# Supplementary note: a nanobody against a Clostridia ribosomal-protein-family domain

## The site

A loop asparagine set this site apart: in the starting model, hydrogen bonds reached it from both the framework and the third binding loop of a nanobody. The target was a ribosomal protein eL8/eL30/eS12/Gadd45 domain-containing protein from Clostridia. Nothing here was tested at the bench; structures and effects on binding alike are model predictions.

Target sequence: MNNKDKVLSMLGFAQKAGKLVSGESAVKAVYKKGQIYLLILADDFGENRKKFWSHIAAEDNIPVIVVSSKKELGVAVGLSPRALLGITDKQMAIAIEKYMQ

Starting nanobody: QVQLVESGGGLVQAGGSLRLSCAASGFTVSINNMYWYRQAPGKEREWVAAIIAQAGLEEYADSVKGRFTISRDNAKNTVYLQMNSLKPEDTAVYYCYVRVEGEYWGQGTQVTVSA

Residues are numbered sequentially along each chain. The asparagine was target N61, bonded by binder Y37, Y97 and E103. Beside it lay target P63 and the strand residues V64 and V66. On one side, a helix presented K50, K51 and S54 to CDR2; on the other, the C-terminal helix presented E97 and K98 to CDR3, with Q101 just beyond. Each round altered the running best design, called the template.

## K98, V66 and the N61 loop

The first round combined A50T + V100L + E101D. In the binder, A50 (CDR2) only grazed target A58, while in CDR3 V100 packed against Q101 and E101 against K98. The set was predicted to weaken binding severely, and the template stayed as it was. The new side chains could not be placed reliably. Aspartate keeps the negative charge but is shorter, so it may have met K98 less well.

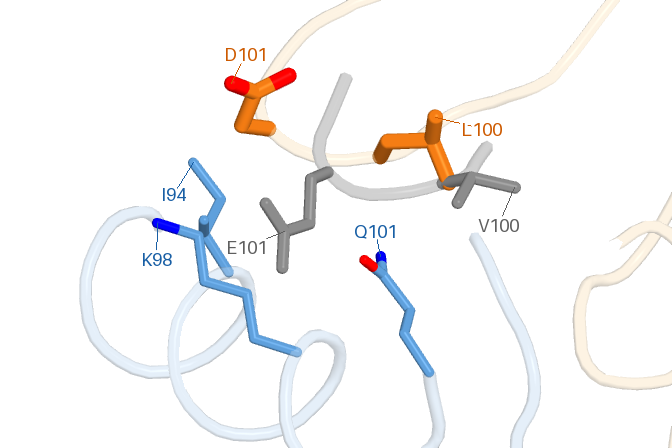
Close-up of E101D and V100L, with target residues I94, K98 and Q101. Only one of the repeated predictions is pictured each time, with dashes for its possible hydrogen bonds; the text goes by what most predictions agree on, which may be fewer bonds.

The next round took Q54V + L57E + Y97H. Q54 had packed on target V66 and L57 on K50 and K51, both from CDR2; Y97 in CDR3 had packed on and hydrogen-bonded to N61. Following these mutations, the binder was predicted to bind the target much less tightly, so they were dropped. No trustworthy contacts emerged for the replacements. Histidine's smaller ring may have covered the N61 region less fully.

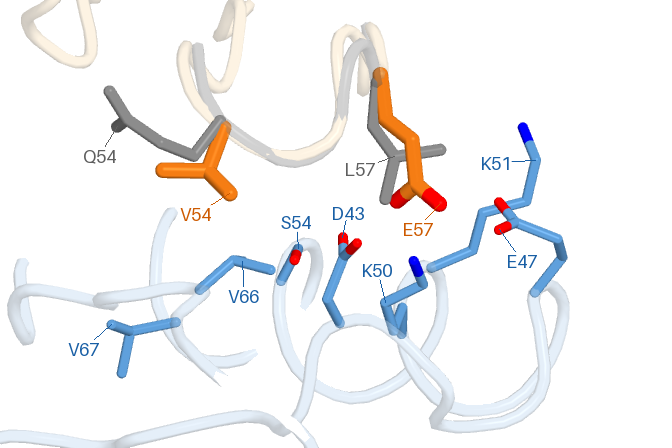
Close-up of L57E and Q54V, laid onto the earlier design's pose, with target residues D43, E47, K50, K51, S54, V66 and V67.

I52P + E103R followed. I52 in CDR2 had packed on target S54, and E103 in CDR3 had hydrogen-bonded to N61. Once both mutations were made, the binder was expected to grip the target far more loosely than the template did, and neither was kept. Their placement was uncertain. Proline is smaller than isoleucine and stiffens the backbone, a possible cost in CDR2.

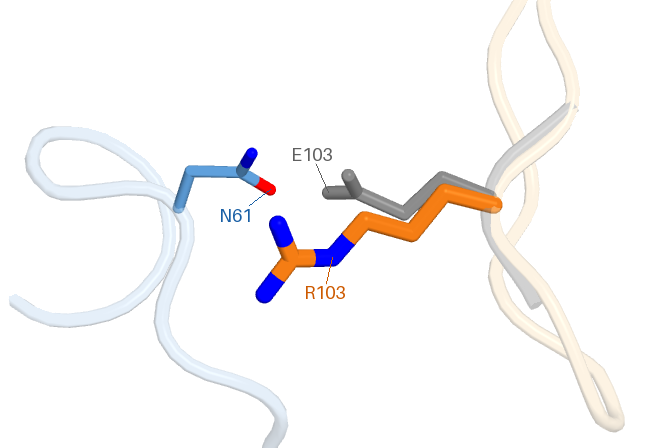
Close-up of E103R, laid onto the earlier design's pose, with target residue N61.

## Q101, S54 and V66

N32R + V100F changed two neighbors of target Q101: N32 (CDR1) had hydrogen-bonded to it and V100 (CDR3) had packed on it. The thing to know about this pair is that, by prediction, it weakened the interaction with the target, though not drastically. The template was unchanged. The model could not settle either side chain; both are much larger than the originals and may have crowded Q101.

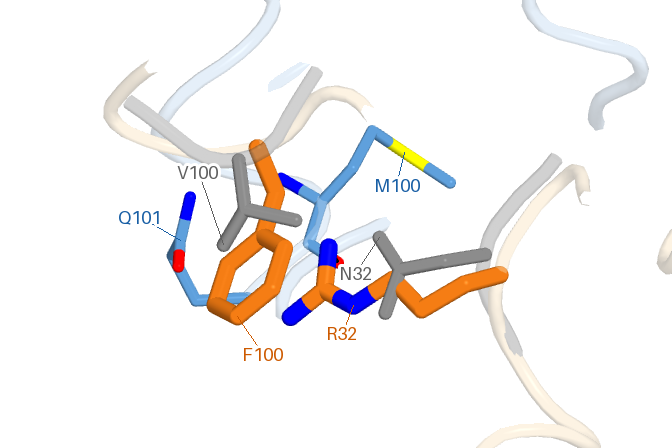
Close-up of N32R and V100F, with target residues M100 and Q101.

I52F + Y97F returned to two positions, where I52 still packed on target S54 and Y97 still packed on and hydrogen-bonded to N61. The pair was expected to weaken binding greatly and was discarded. Neither phenylalanine had a dependable position. The extra bulk at 52 may have fitted poorly beside S54.

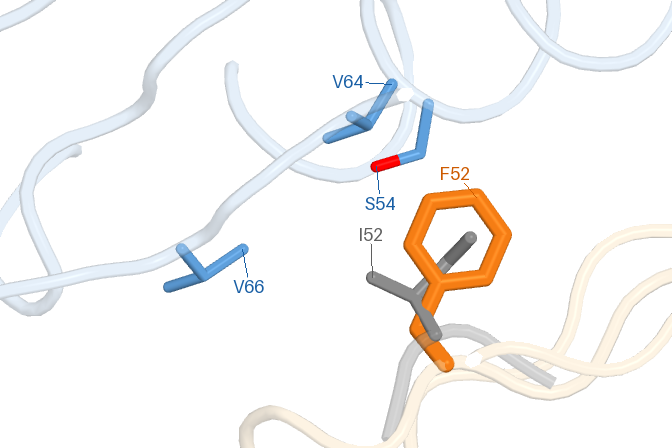
Close-up of I52F, laid onto the earlier design's pose, with target residues S54, V64 and V66.

Q54W + E59D + E103L came next. Q54 had packed on target V66; E59, also in CDR2, had formed a salt bridge with K51 and a hydrogen bond to H55; E103 had hydrogen-bonded to N61. Following this set, the binder was predicted to bind the target far less tightly, and the template held. The resulting contacts were unclear. Tryptophan is much larger than glutamine and may not have fitted against V66.

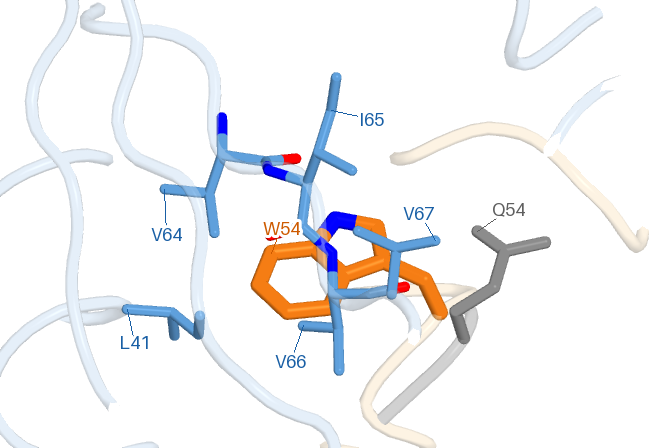
Close-up of Q54W, laid onto the earlier design's pose, with target residues L41, V64, I65, V66 and V67.

## P63 and the C-terminal helix

I31V + Y97W + R99Y altered CDR1 and CDR3. I31 had only brushed target Q101; Y97 had packed on and hydrogen-bonded to N61; R99 had packed on P63 and formed a salt bridge with E97. Once the three were made, the binder was expected to grip the target more tightly than the template did, and all were carried forward. W97 now packed on N61 and P63, and Y99 on P63 and E97, while the backbone of binder E101 gained a hydrogen bond to E97. Binder E59 lost its salt bridge to K51 and its contacts with H55. Aromatic surface against the proline probably helped.

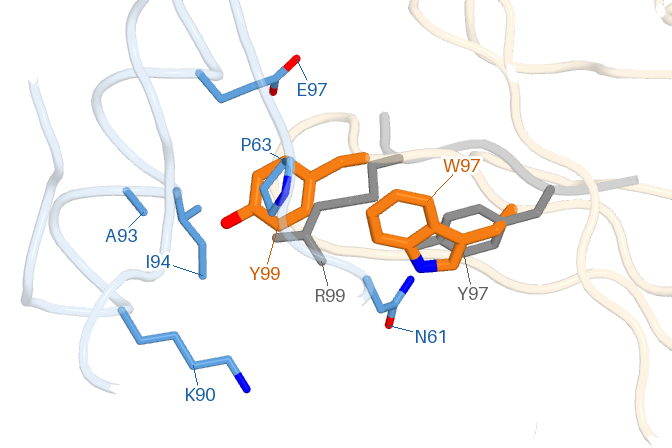
Close-up of R99Y and Y97W, with target residues N61, P63, K90, A93, I94 and E97.

E101W + G102Y targeted adjacent CDR3 positions. E101 had packed on target K98 and hydrogen-bonded to E97 through its backbone; G102 had barely met I94. The thing to know about this pair is that it was predicted to weaken the interaction with the target severely. It was not adopted, and the new contacts could not be read. Losing the negative charge near K98 may have contributed.

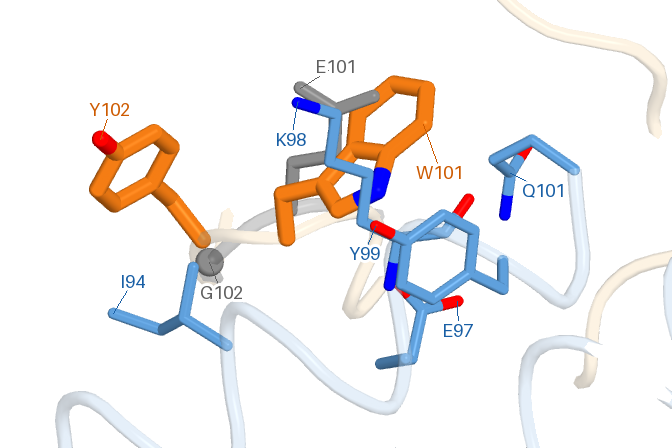
Close-up of E101W and G102Y, laid onto the earlier design's pose, with target residues I94, E97, K98, Y99 and Q101.

E59W + W97L + Y99K began from binder E59 packing on target K51, W97 on N61 and P63, and Y99 on P63 and E97. The set was predicted to weaken binding greatly, leaving the template in place. None of the new side chains was confidently positioned. Two aromatic side chains next to P63 were gone, a likely loss.

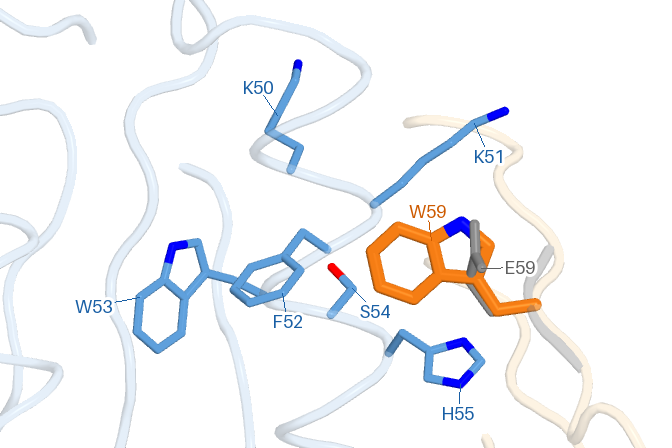
Close-up of E59W, laid onto the earlier design's pose, with target residues K50, K51, F52, W53, S54 and H55.

## S54, P63 and E97

Y35F + I52K joined CDR1 to CDR2. Y35 had packed on target A58 and I52 on S54. Following the pair, the binder was expected to bind the target much less tightly, so the template remained. The model offered no firm placement for either. Lysine put a charge where an apolar side chain had packed, which may have been unfavorable.

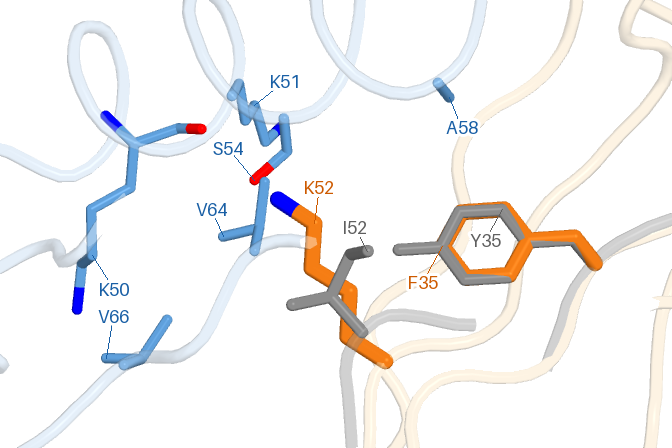
Close-up of Y35F and I52K, laid onto the earlier design's pose, with target residues K50, K51, S54, A58, V64 and V66.

W97Y + Y99R restored the starting residues at both positions but kept V31. W97 had packed on target N61 and P63, and Y99 on P63 and E97. Once they were made, the binder was predicted to grip the target far more loosely than the template did, and they were rejected. Y97 touched only N61. R99 packed on P63 and E97 and regained its salt bridge to E97, while the hydrogen bond from N32 to Q101 disappeared. Since V31 was still present, the earlier gain appears to have depended on W97 and Y99 together, not on V31 alone.

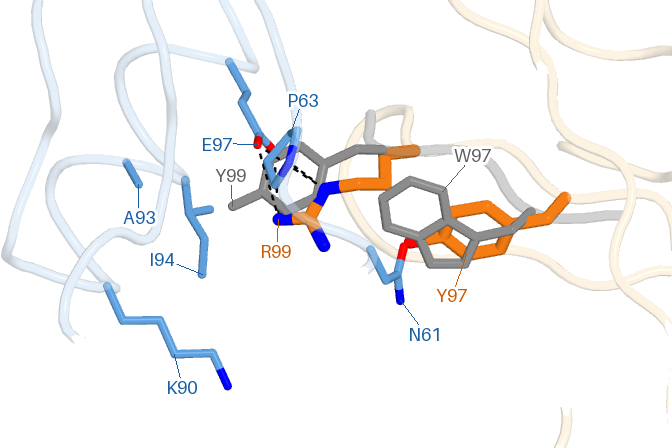
Close-up of Y99R and W97Y, with target residues N61, P63, K90, A93, I94 and E97.

F27L + E101I + G102D paired a CDR1 residue without steady target contact with two CDR3 positions: E101, packed on target K98 and bonded to E97 through its backbone, and G102, which lightly touched I94. The thing to know about this set is that it was expected to weaken the interaction with the target severely. It was set aside, its contacts unresolved. Isoleucine cannot supply glutamate's charge near K98, a plausible cost.

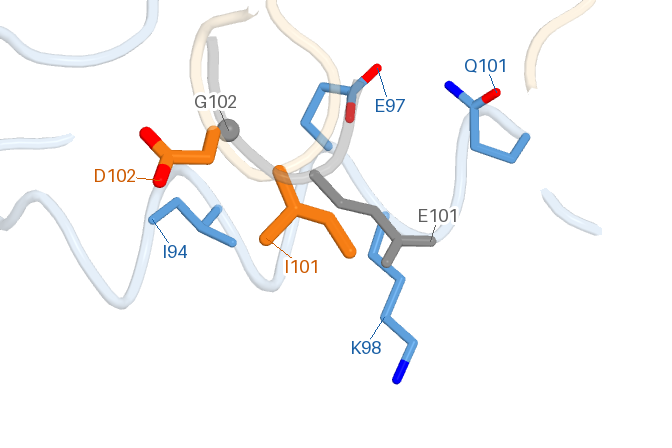
Close-up of E101I and G102D, laid onto the earlier design's pose, with target residues I94, E97, K98 and Q101.

## The K51 side and N61

E59S + E103H replaced two acidic binder residues: E59 had packed on target K51, and E103 had only lightly touched N61. The pair was predicted to improve binding and joined the template. S59 made no steady contact, whereas H103 packed on N61. Binder W47 no longer packed on the target's own E59. The firmer contact at N61 may have helped, but the two effects cannot be separated.

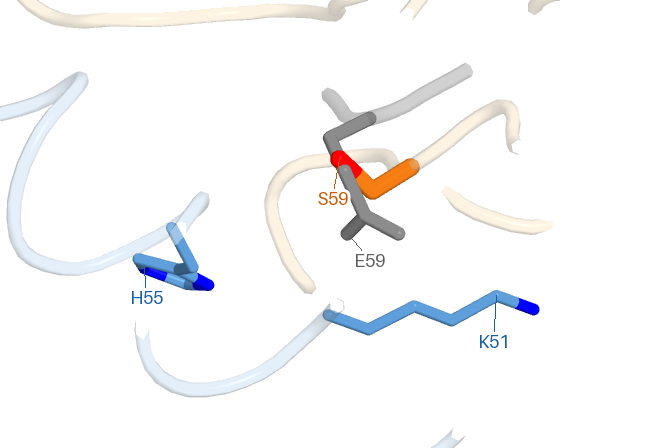
Close-up of E59S, with target residues K51 and H55.

E58D + S59T stayed within CDR2. E58 had grazed target K51, and S59 had no steady contact. Following both mutations, the binder was expected to bind the target more tightly, and both were retained. D58 and T59 each touched K51 only lightly, so the contacts do not explain the gain.

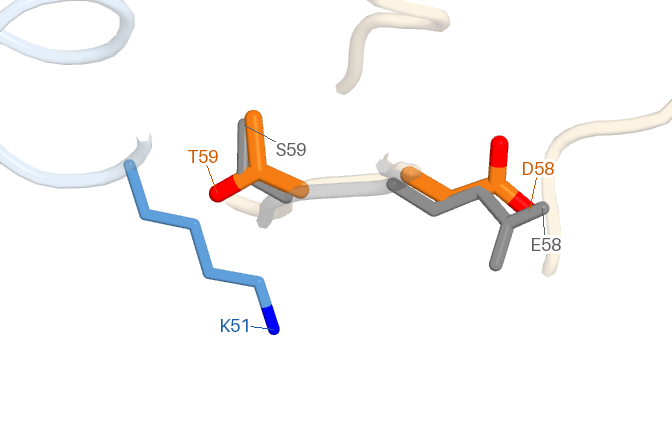
Close-up of E58D and S59T, with target residue K51.

## V66, E97 and the K50–K51 helix

Q54L + Y99T changed Q54, which had packed on target V66 and M100, and Y99, which had packed on P63 and E97. Once they were made, the binder was predicted to grip the target far more loosely than the template did, and neither was kept. The replacement contacts were indeterminate. Threonine has no aromatic ring to cover P63, a likely disadvantage.

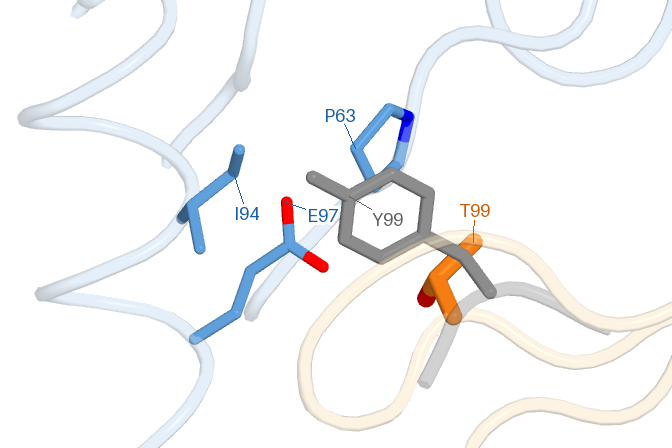
Close-up of Y99T, with target residues P63, I94 and E97.

A55L + E101P changed A55, which had packed on target V66, and E101, which had packed on K98 and bonded to E97 through its backbone. The thing to know about this pair is that it was predicted to weaken the interaction with the target severely; the template stood. L55 packed on K50 and V66, and P101 on E97, K98 and Q101. Yet the backbone bond to E97 and the bond from N32 to Q101 were lost. Those polar losses may have outweighed the added packing.

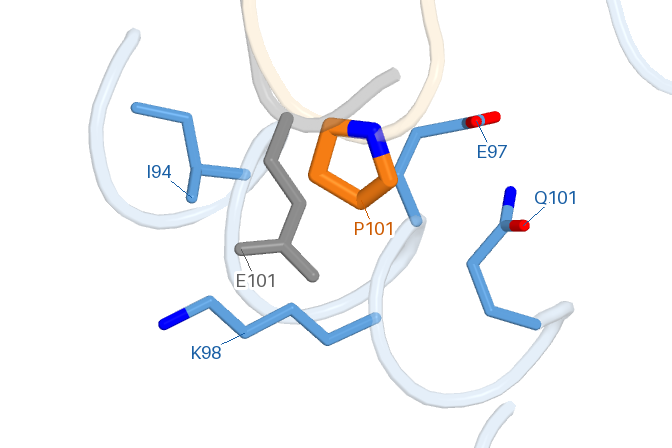
Close-up of E101P, with target residues I94, E97, K98 and Q101.

L57M + T59L returned to the lysine-bearing helix, where L57 had packed on target K51 and T59 had touched it lightly. The pair was expected to improve binding and entered the template. M57 packed on K50 and K51, and L59 on K51 and S54. W97 regained packing on P63, though H103 lost its contact with N61. Apolar side chains lying against the hydrocarbon parts of the lysines may account for some of the gain.

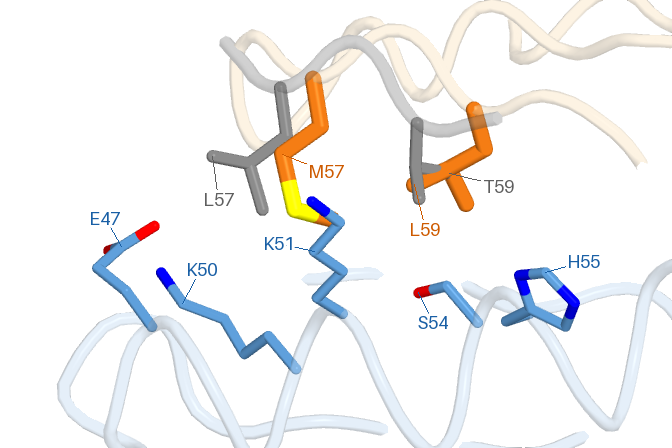
Close-up of L57M and T59L, with target residues E47, K50, K51, S54 and H55.

## The final binder

This last template was the overall best, predicted to bind far better than the starting nanobody. It carried I31V, L57M, E58D, E59L, Y97W, R99Y and E103H.

Final nanobody: QVQLVESGGGLVQAGGSLRLSCAASGFTVSVNNMYWYRQAPGKEREWVAAIIAQAGMDLYADSVKGRFTISRDNAKNTVYLQMNSLKPEDTAVYYCWVYVEGHYWGQGTQVTVSA

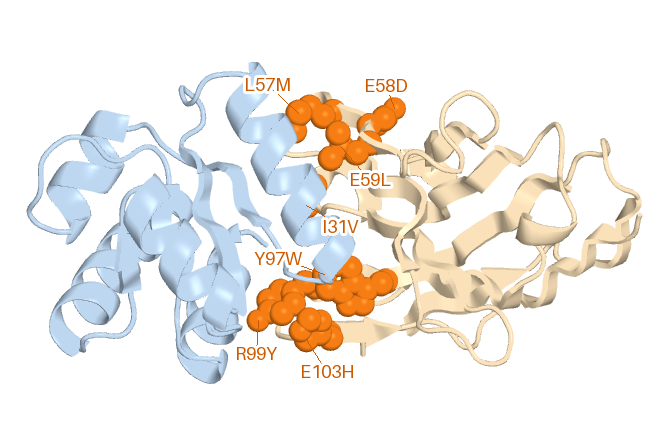
The whole final complex, with the target pale blue, the binder pale orange and the side chains that differ from the start shown as orange spheres.

## What this target wants from a binder

Every round changed several residues, so these lessons concern favored combinations, not proven single effects.

Near target N61 and P63, the predictions favored W97 with Y99. Sets placing histidine, phenylalanine, leucine or tyrosine at 97, or lysine, arginine or threonine at 99, all fared worse. A salt bridge from R99 to E97 did not make up the difference.

At the C-terminal helix, the predictions favored keeping E101, with its charge near K98 and its backbone bond to E97. Aspartate, tryptophan, isoleucine and proline there all appeared in losing sets. Beside Q101, N32 and the compact V100 are also best kept.

Against K50, K51 and S54, apolar M57 and L59 were favored. Position 59 tolerated change, since serine, threonine and leucine each appeared in improved sets, but aspartate and tryptophan did not. Nearby, I52, Q54 and A55 suited S54 and V66 better than any replacement tried, whether larger, smaller or charged. Y35 against A58 is also worth keeping, though its one replacement came alongside I52K.

N33, Y37 and W47 touched the target in the final model but were never varied, so their importance remains an inference from contacts alone.